# Fitting a minibinder to a Pseudomonas type III secretion protein

This site on a Pseudomonas type III secretion protein poses a mixed chemical problem. Its helices display leucines and aromatic rings among charged side chains, while a short strand offers backbone hydrogen bonds. A binder must cover the nonpolar surface without leaving buried polar groups unpaired.

Target sequence: MPDTDSLTLRRLLSLKQRREQSLRAALSALARQESQLQDSIARSLQQRRQLWRQWRECCEVSQVLDHRALRDLKIELAQYHQQDHAMSERLEALHAEQQRIHGEQAQGQVQLRKLLVEQEKLNWLLE

Starting design, a 65-residue minibinder: MSEPERLAVQFATLILVIDELSRIEERLKRLTREAGLDGPGQEPPSQRIDAAEIYRRAFRAALAQ

The two are predicted to dock like this:
Amino acid sequence: MPDTDSLTLRRLLSLKQRREQSLRAALSALARQESQLQDSIARSLQQRRQLWRQWRECCEVSQVLDHRALRDLKIELAQYHQQDHAMSERLEALHAEQQRIHGEQAQGQVQLRKLLVEQEKLNWLLE
Amino acid sequence: MSEPERLAVQFATLILVIDELSRIEERLKRLTREAGLDGPGQEPPSQRIDAAEIYRRAFRAALAQ
Repeated sequence: MPDTDSLTLRRLLSLKQRREQSLRAALSALARQESQLQDSIARSLQQRRQLWRQWRECCEVSQVLDHRALRDLKIELAQYHQQDHAMSERLEALHAEQQRIHGEQAQGQVQLRKLLVEQEKLNWLLE
Repeated sequence: MSEPERLAVQFATLILVIDELSRIEERLKRLTREAGLDGPGQEPPSQRIDAAEIYRRAFRAALAQ
């Protein structure tokens, strides 16, 4: 019966359907990773705003300072700057990872579309 | 304004503030030394510092660049 060819085509279709399920699972995992990254970026931005608020509150009132107290103020500002720079570097790393995940999502979507077309061809052949 | 642009302006602003404070510090240190007021129990020259106003002025200058 047809039978051998039809059985082979049904086995290929089943294989493509399993690959589709696996690819959809991978895309779902990437979406969860992207959501976690968005949360990390938002928290880092909030921490940076808190550092900015600390600086403004610290220096709200004018002060009468000699050169020793002025040196101490400069040290404090340099520490704020170092913390701000470290947060900026962390944000750059998070954005780079976000771009990597977006690239993987785009590639997975292309592969998914290809698999769906292949399955459509097999279905036509099995009619 | 984008977040990277805002952060770059903040960075430039802090550098300008530290430069201004350094200029004032060095002048006060010179006056302290020239007046012989750098010993214990002395009251060295001082100046009113409005760090928030210095920062605001520096921020406007950083934006103009």

The binder's first helix runs from target R48 and H81 toward target L70 and H67. Its short strand pairs with target Q63 and L65, and its second helix meets target W52, W55 and C59.

Nothing here was measured; all structures and binding effects are computational predictions. Each step compares a variant with the current lead, the best design so far, and only improvements are carried forward. Residues belong to the binder unless labelled as the target's.

## Step 1: Positions 17 and 55

With V to M at position 17 and Y to I at position 55 in place, the binder is predicted to fall far short of the starting design. V17 in the first helix only grazes target L77, whereas Y55 in the second rests against target W52 and W55. Losing that ring may be costly, but no reliable pose emerges and either change could be responsible.

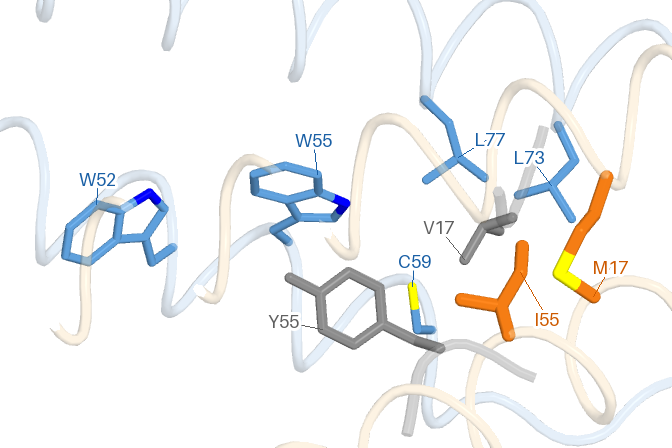
Y to I at position 55 and V to M at position 17, with old side chains gray, new ones orange, and target residues, including W52, W55 and L77, blue. Throughout, dashed lines are the polar contacts of just the one model drawn; the text goes by what most predictions agree on, which may be fewer bonds.

## Step 2: Position 47

Predicted binding after Q to L at position 47 is far weaker. Q47, in the strand, shares a backbone hydrogen bond with target L65. Leucine could make the same bond, yet the variant cannot be placed with confidence, so the contacts leave this loss unexplained.

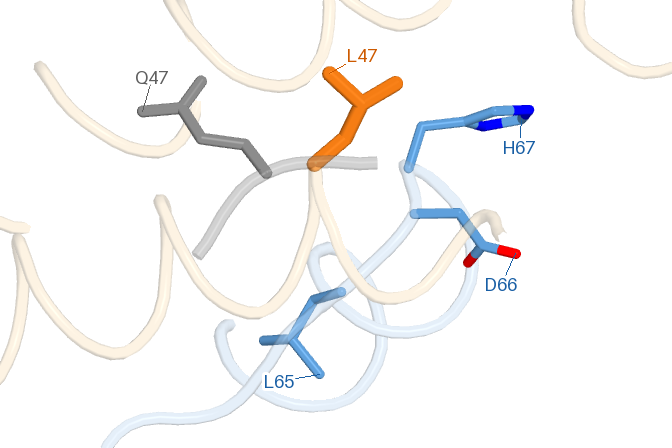
Q to L at position 47, overlaid on the earlier pose beside target L65, D66 and H67.

## Step 3: Positions 7 and 11

Following L to F at position 7 and F to H at position 11, the modelled complex shows improved binding. In the first helix, L7 touched target R48, and F7 also reaches target L45. F11 lay against target H81; H11 keeps that contact, touches target H85 and hydrogen-bonds to target H81 and D84. A polar ring plausibly suits this polar patch, although neither change is tested alone. E3 also gains a salt bridge to target R49. This variant becomes the current lead.

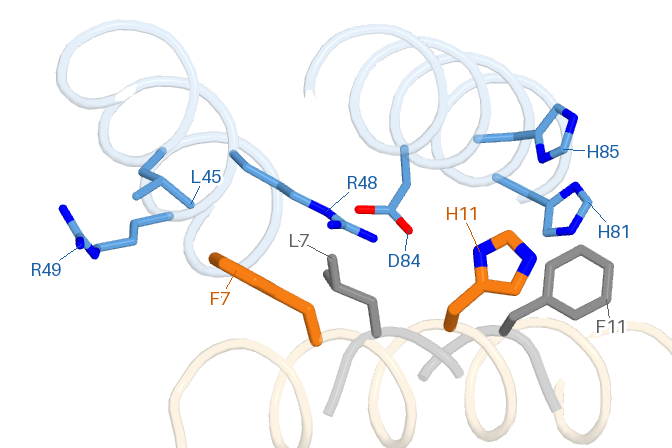
F to H at position 11 and L to F at position 7, with target L45, R48, H81 and D84.

## Step 4: Positions 3 and 15

With E to H at position 3 and I to E at position 15, the binder is expected to trail the current lead by a wide margin. H3 gives up the salt bridge to target R49. E15 contacts target H81 as isoleucine did, but brings a charge that may be costly to shield from water. Both changes could contribute.

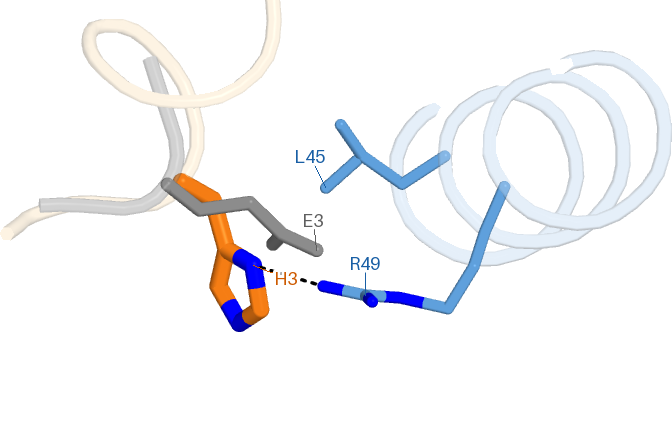
E to H at position 3, with target L45 and R49.

## Step 5: Position 52

Computed binding after A to P at position 52 is stronger. Alanine's backbone hydrogen bond to target C59 gives way to proline packing against target C59, E60 and V61, and D50 gains a hydrogen bond to target S62. Proline is well tolerated near the start of a helix, and here it may steady the second helix against the target's loop. P52 joins the current lead.

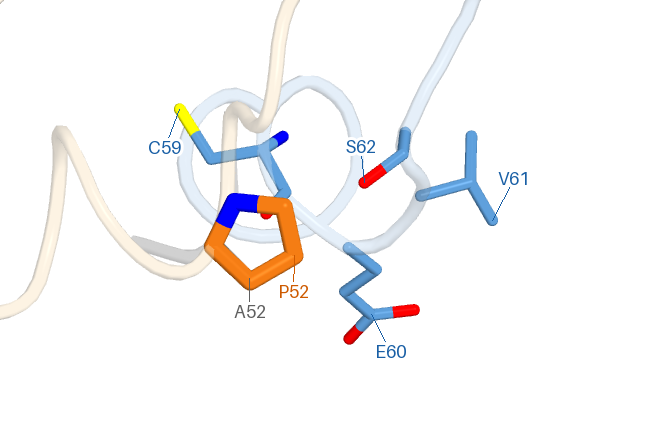
A to P at position 52, with target C59, E60, V61 and S62.

## Step 6: Positions 7 and 52

Following F to Q at position 7 and P to Y at position 52, predicted binding is severely impaired. Q7 hydrogen-bonds to target R48 but loses the ring's contacts with target L45 and R49. Y52 leaves the target's loop for target R56. The new interactions apparently cannot repay the lost packing.

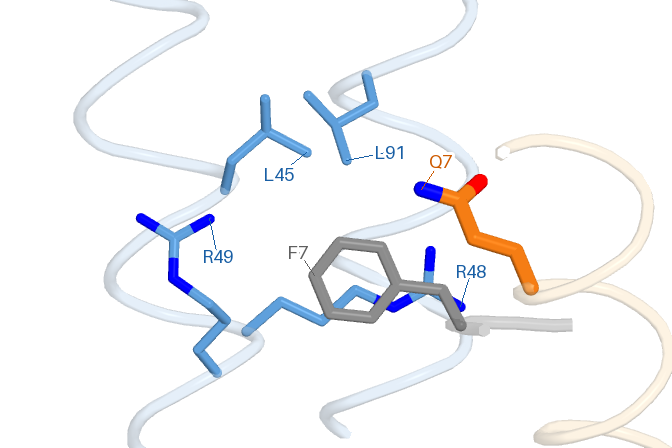
F to Q at position 7, with target L45, R48 and R49.

## Step 7: Positions 14 and 52

With L to W at position 14 and P to Y at position 52, the binder is predicted to underperform the current lead. L14, in the first helix, nestles among target W55, L77, Y80 and H81. Tryptophan trades target Y80 for target W52, while Y52 again leaves the loop, now for target W55. E3 also loses its salt bridge, suggesting that added bulk shifts the helix.

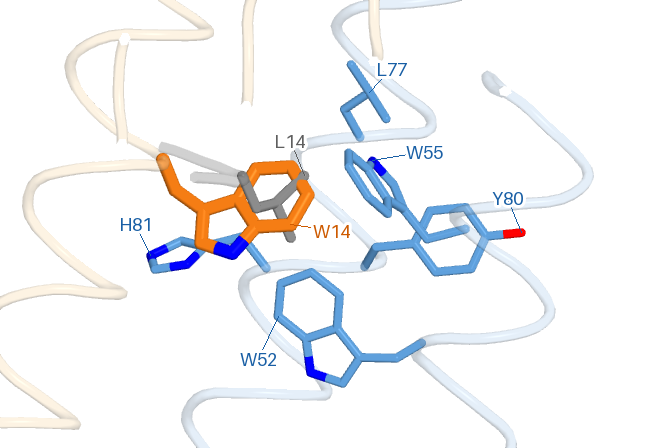
L to W at position 14, with target W52, W55, L77, Y80 and H81.

## Step 8: Position 51

Modelled binding after A to L at position 51 is about the same. At the start of the second helix, alanine touches target C59, and leucine extends to target Q63 and L73 as well. P52 loses contact with target C59, which may offset the gain.

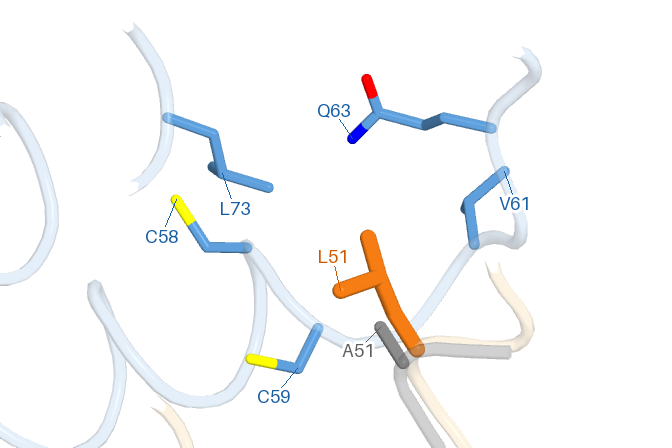
A to L at position 51, with target C59, Q63 and L73.

## Step 9: Positions 25 and 46

Following E to F at position 25 and S to V at position 46, the complex shows essentially unchanged predicted binding. F25 replaces the first helix's salt bridge to target K74 with packing against target K74 and H67. In the loop, V46 adds target V64 to serine's contacts. Extra surface contact may balance the lost charge pair.

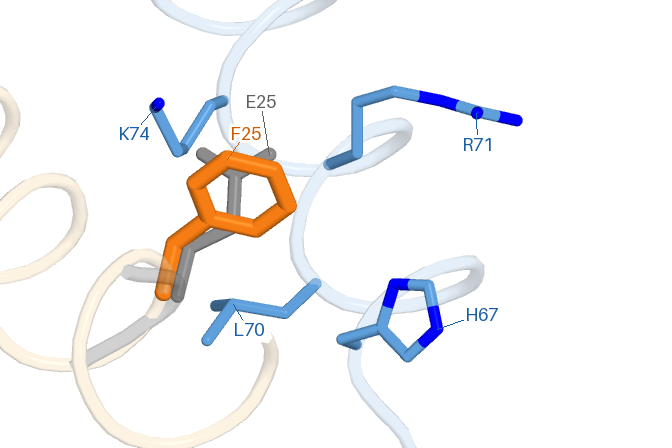
E to F at position 25, with target H67, L70, R71 and K74.

## Step 10: Positions 10 and 14

With Q to L at position 10 and L to W at position 14, the binder is expected to bind less well than the current lead. L10 meets target W52 as glutamine did. W14 hydrogen-bonds to the backbone of target L77 but again loses target Y80. F7, H11 and I15 all shed contacts, consistent with a large ring disturbing its neighbours.

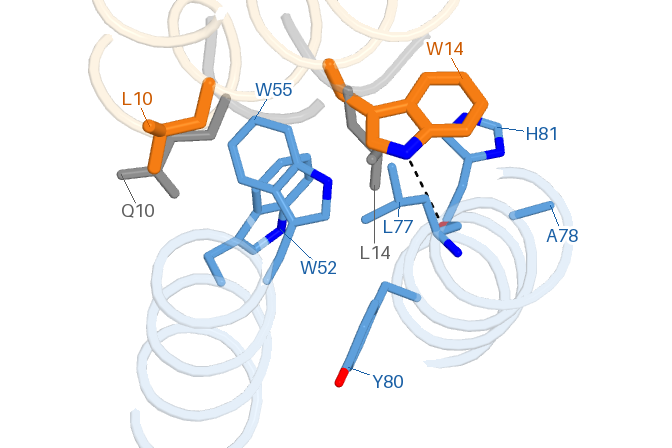
L to W at position 14 and Q to L at position 10, with target W52, L77 and Y80.

## Step 11: Positions 46 and 51

Computed binding after S to T at position 46 and A to L at position 51 is roughly level with the current lead. T46 adds target V64, and L51 again reaches target Q63 and L73. However, I49 loses target L70 and P52 loses target C59, so packing seems mainly redistributed.

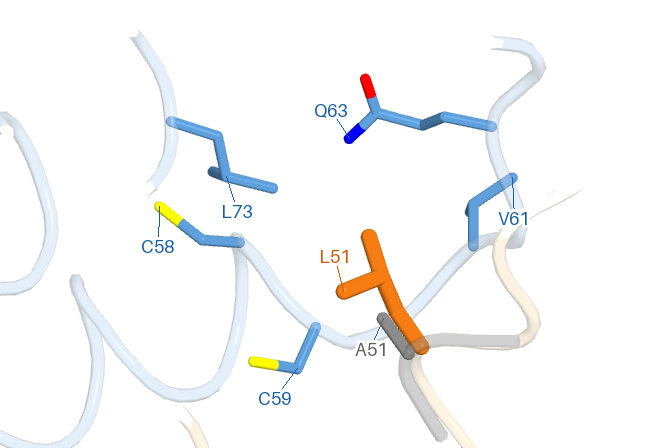
A to L at position 51, beside target C59, V61, Q63 and L73.

## Step 12: Positions 15 and 51

Following I to G at position 15 and A to L at position 51, the modelled complex shows stronger binding. L51 makes the same contacts as before. Glycine largely gives up isoleucine's contact with target H81, but H11 gains a backbone hydrogen bond to that residue, and I18 now reaches target A78 and H81. Because L51 alone was neutral, the gain points to G15, at least alongside L51. Removing a side chain may let the first helix settle closer. Both changes enter the current lead.

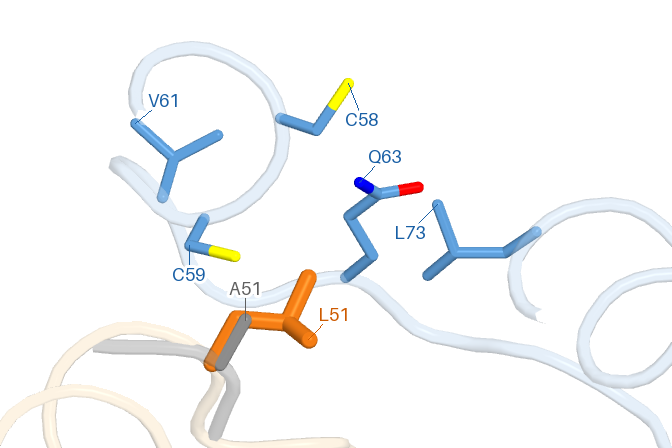
A to L at position 51, among target C58, C59, Q63 and L73.

## Step 13: Position 46

With S to A at position 46 in place, the binder is predicted to roughly match the current lead. Serine only brushes target V64, L65 and D66, while alanine rests on the latter two. The hydroxyl of this loop residue seems dispensable.

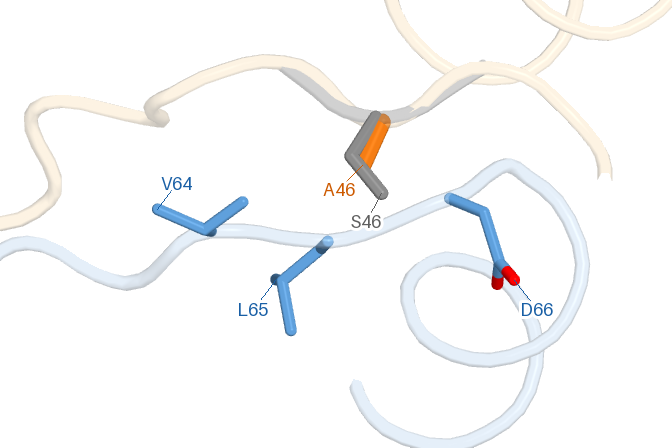
S to A at position 46, with target V64, L65 and D66.

## Step 14: Positions 24 and 51

Expected binding after I to M at position 24 and L to Y at position 51 is much weaker. I24 covers target L70, and L51 fits among target C59, Q63 and L73. Tyrosine may overfill a space that accepts alanine or leucine, but the changes are paired and there is no trustworthy pose to check.

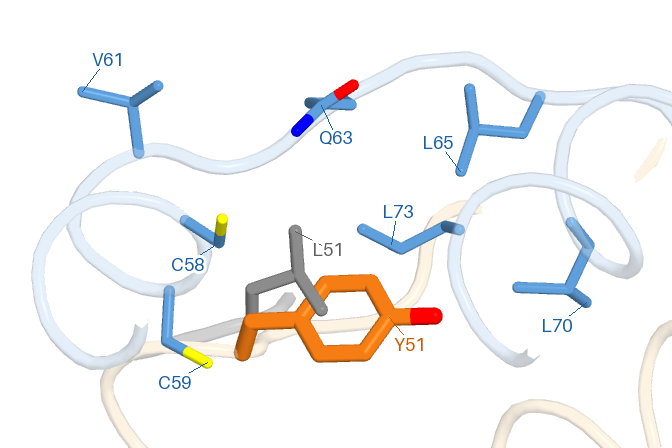
L to Y at position 51, overlaid on the earlier pose beside target C59, Q63 and L73.

## Step 15: Positions 14 and 55

Following L to W at position 14 and Y to D at position 55, computed binding is impaired. W14 spreads to target L51, W52 and D84 but leaves target L77. Y55 lay against target W55, R56 and C59 and hydrogen-bonded to the arginine; the short aspartate merely skims target W55. Either loss could outweigh the new contacts.

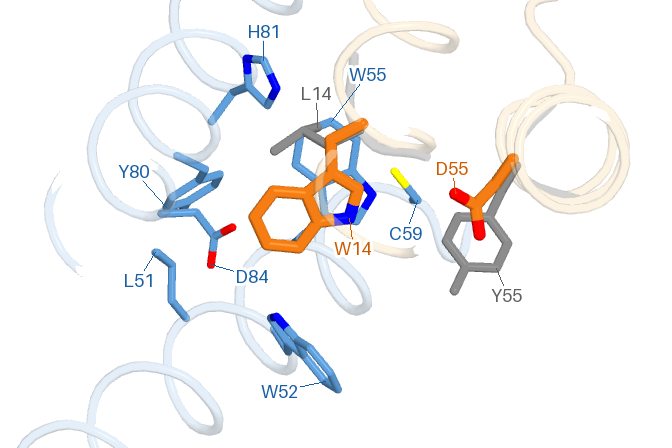
L to W at position 14 and Y to D at position 55, with target W52, W55, C59 and H81.

## Step 16: Positions 14 and 29

With L to Y at position 14 and K to T at position 29, the binder is predicted to fall behind the current lead. Y14 touches target W52 and W55, abandoning target L77, Y80 and H81. This again suggests that aromatic rings fit here less well than leucine, though T29 also loses most of lysine's contact with target H67.

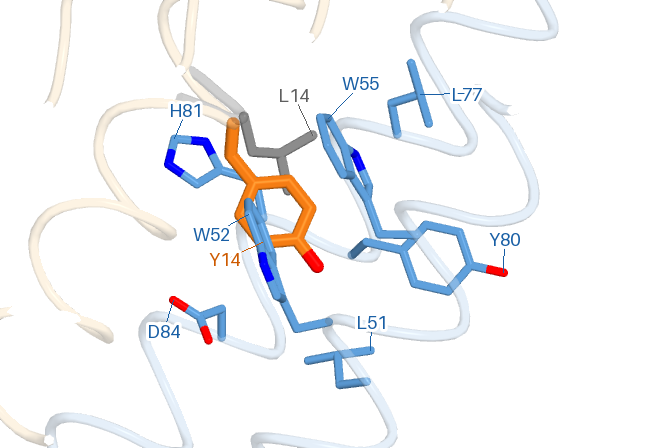
L to Y at position 14, with target W52, W55, L77, Y80 and H81.

## Step 17: Positions 17 and 18

Modelled binding after V to P at position 17 and I to W at position 18 is far weaker. V17 hardly meets the target, but I18 sits against target K74, L77, A78 and H81. A mid-helix proline breaks backbone hydrogen bonding, and tryptophan may crowd the interface. Without a dependable pose, both explanations remain tentative.

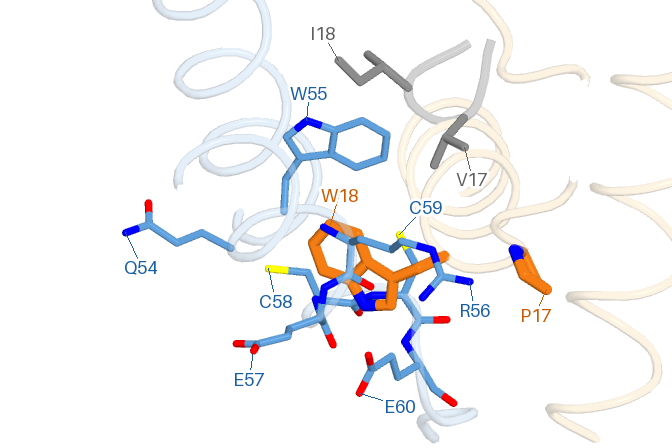
I to W at position 18 and V to P at position 17, overlaid on the earlier pose with target Q54 through E60.

## Step 18: Positions 46 and 49

Following S to N at position 46 and I to Q at position 49, predicted binding drops sharply. I49 pairs its backbone with target Q63 and lays its side chain on target L65. Since the lightly engaged position 46 tolerates other replacements, suspicion falls on losing the nonpolar, strand-favoring isoleucine. The variant's pose is too uncertain to confirm this.

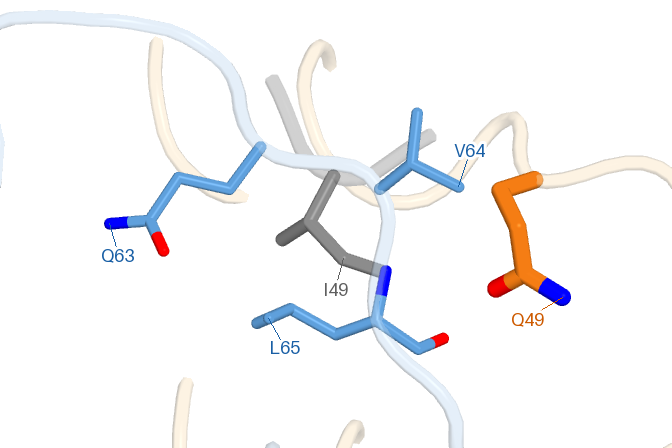
I to Q at position 49, overlaid on the earlier pose beside target Q63, V64 and L65.

## Step 19: Position 39

With G to D at position 39, the binder is expected to perform about as well as the current lead. This loop glycine only grazes target R68, and aspartate makes no lasting contact, so its charge probably stays in water.

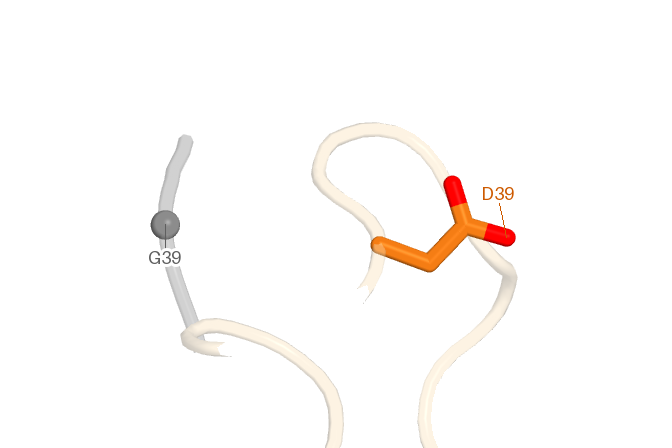
G to D at position 39, with the old binder overlaid on the new pose and no target residue near enough to draw.

## What this target wants

The best design is the variant from step 12, predicted to bind far better than the start. It carries F7, H11, G15, L51 and P52.

Final sequence: MSEPERFAVQHATLGLVIDELSRIEERLKRLTREAGLDGPGQEPPSQRIDLPEIYRRAFRAALAQ

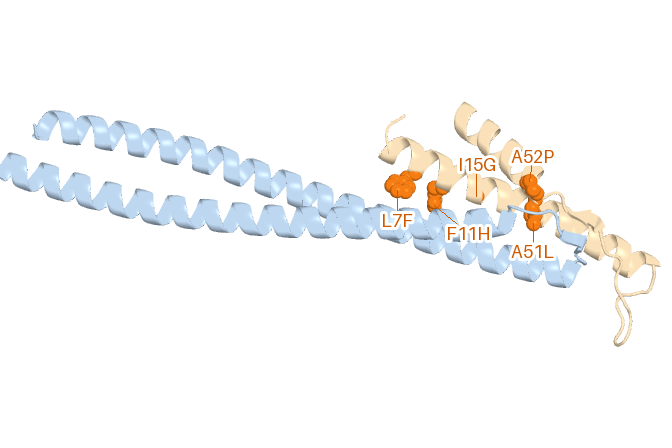
The final complex, with the target pale blue, the binder pale orange and side chains that differ from the start as orange spheres.

Along the first helix, the predictions favor an aromatic ring at position 7 against target L45, R48 and R49, together with a hydrogen-bonding ring at 11 beside target H81 and D84. Aliphatic residues at 14, 18, 21 and 24 cover the surface around target L77, L73 and L70, with glycine at 15 apparently making room. Glutamates at 3 and 25 pair with target R49 and K74, although the second pair seems replaceable by packing.

Elsewhere, they favor keeping Q47 and the nonpolar I49 in the paired strand, alanine or leucine at 51, proline at 52 against the target's loop, and tyrosine at 55 against target W55 and R56. Loop positions 39 and 46 offer some freedom.

They argue against leucine at 47. More tentatively, because these changes came in pairs, they discourage large rings at 14, 18, 51 and 52, proline in the middle of the first helix, charge at 15, a polar residue at 49, and loss of the glutamate at 3 or the rings at 7 and 55.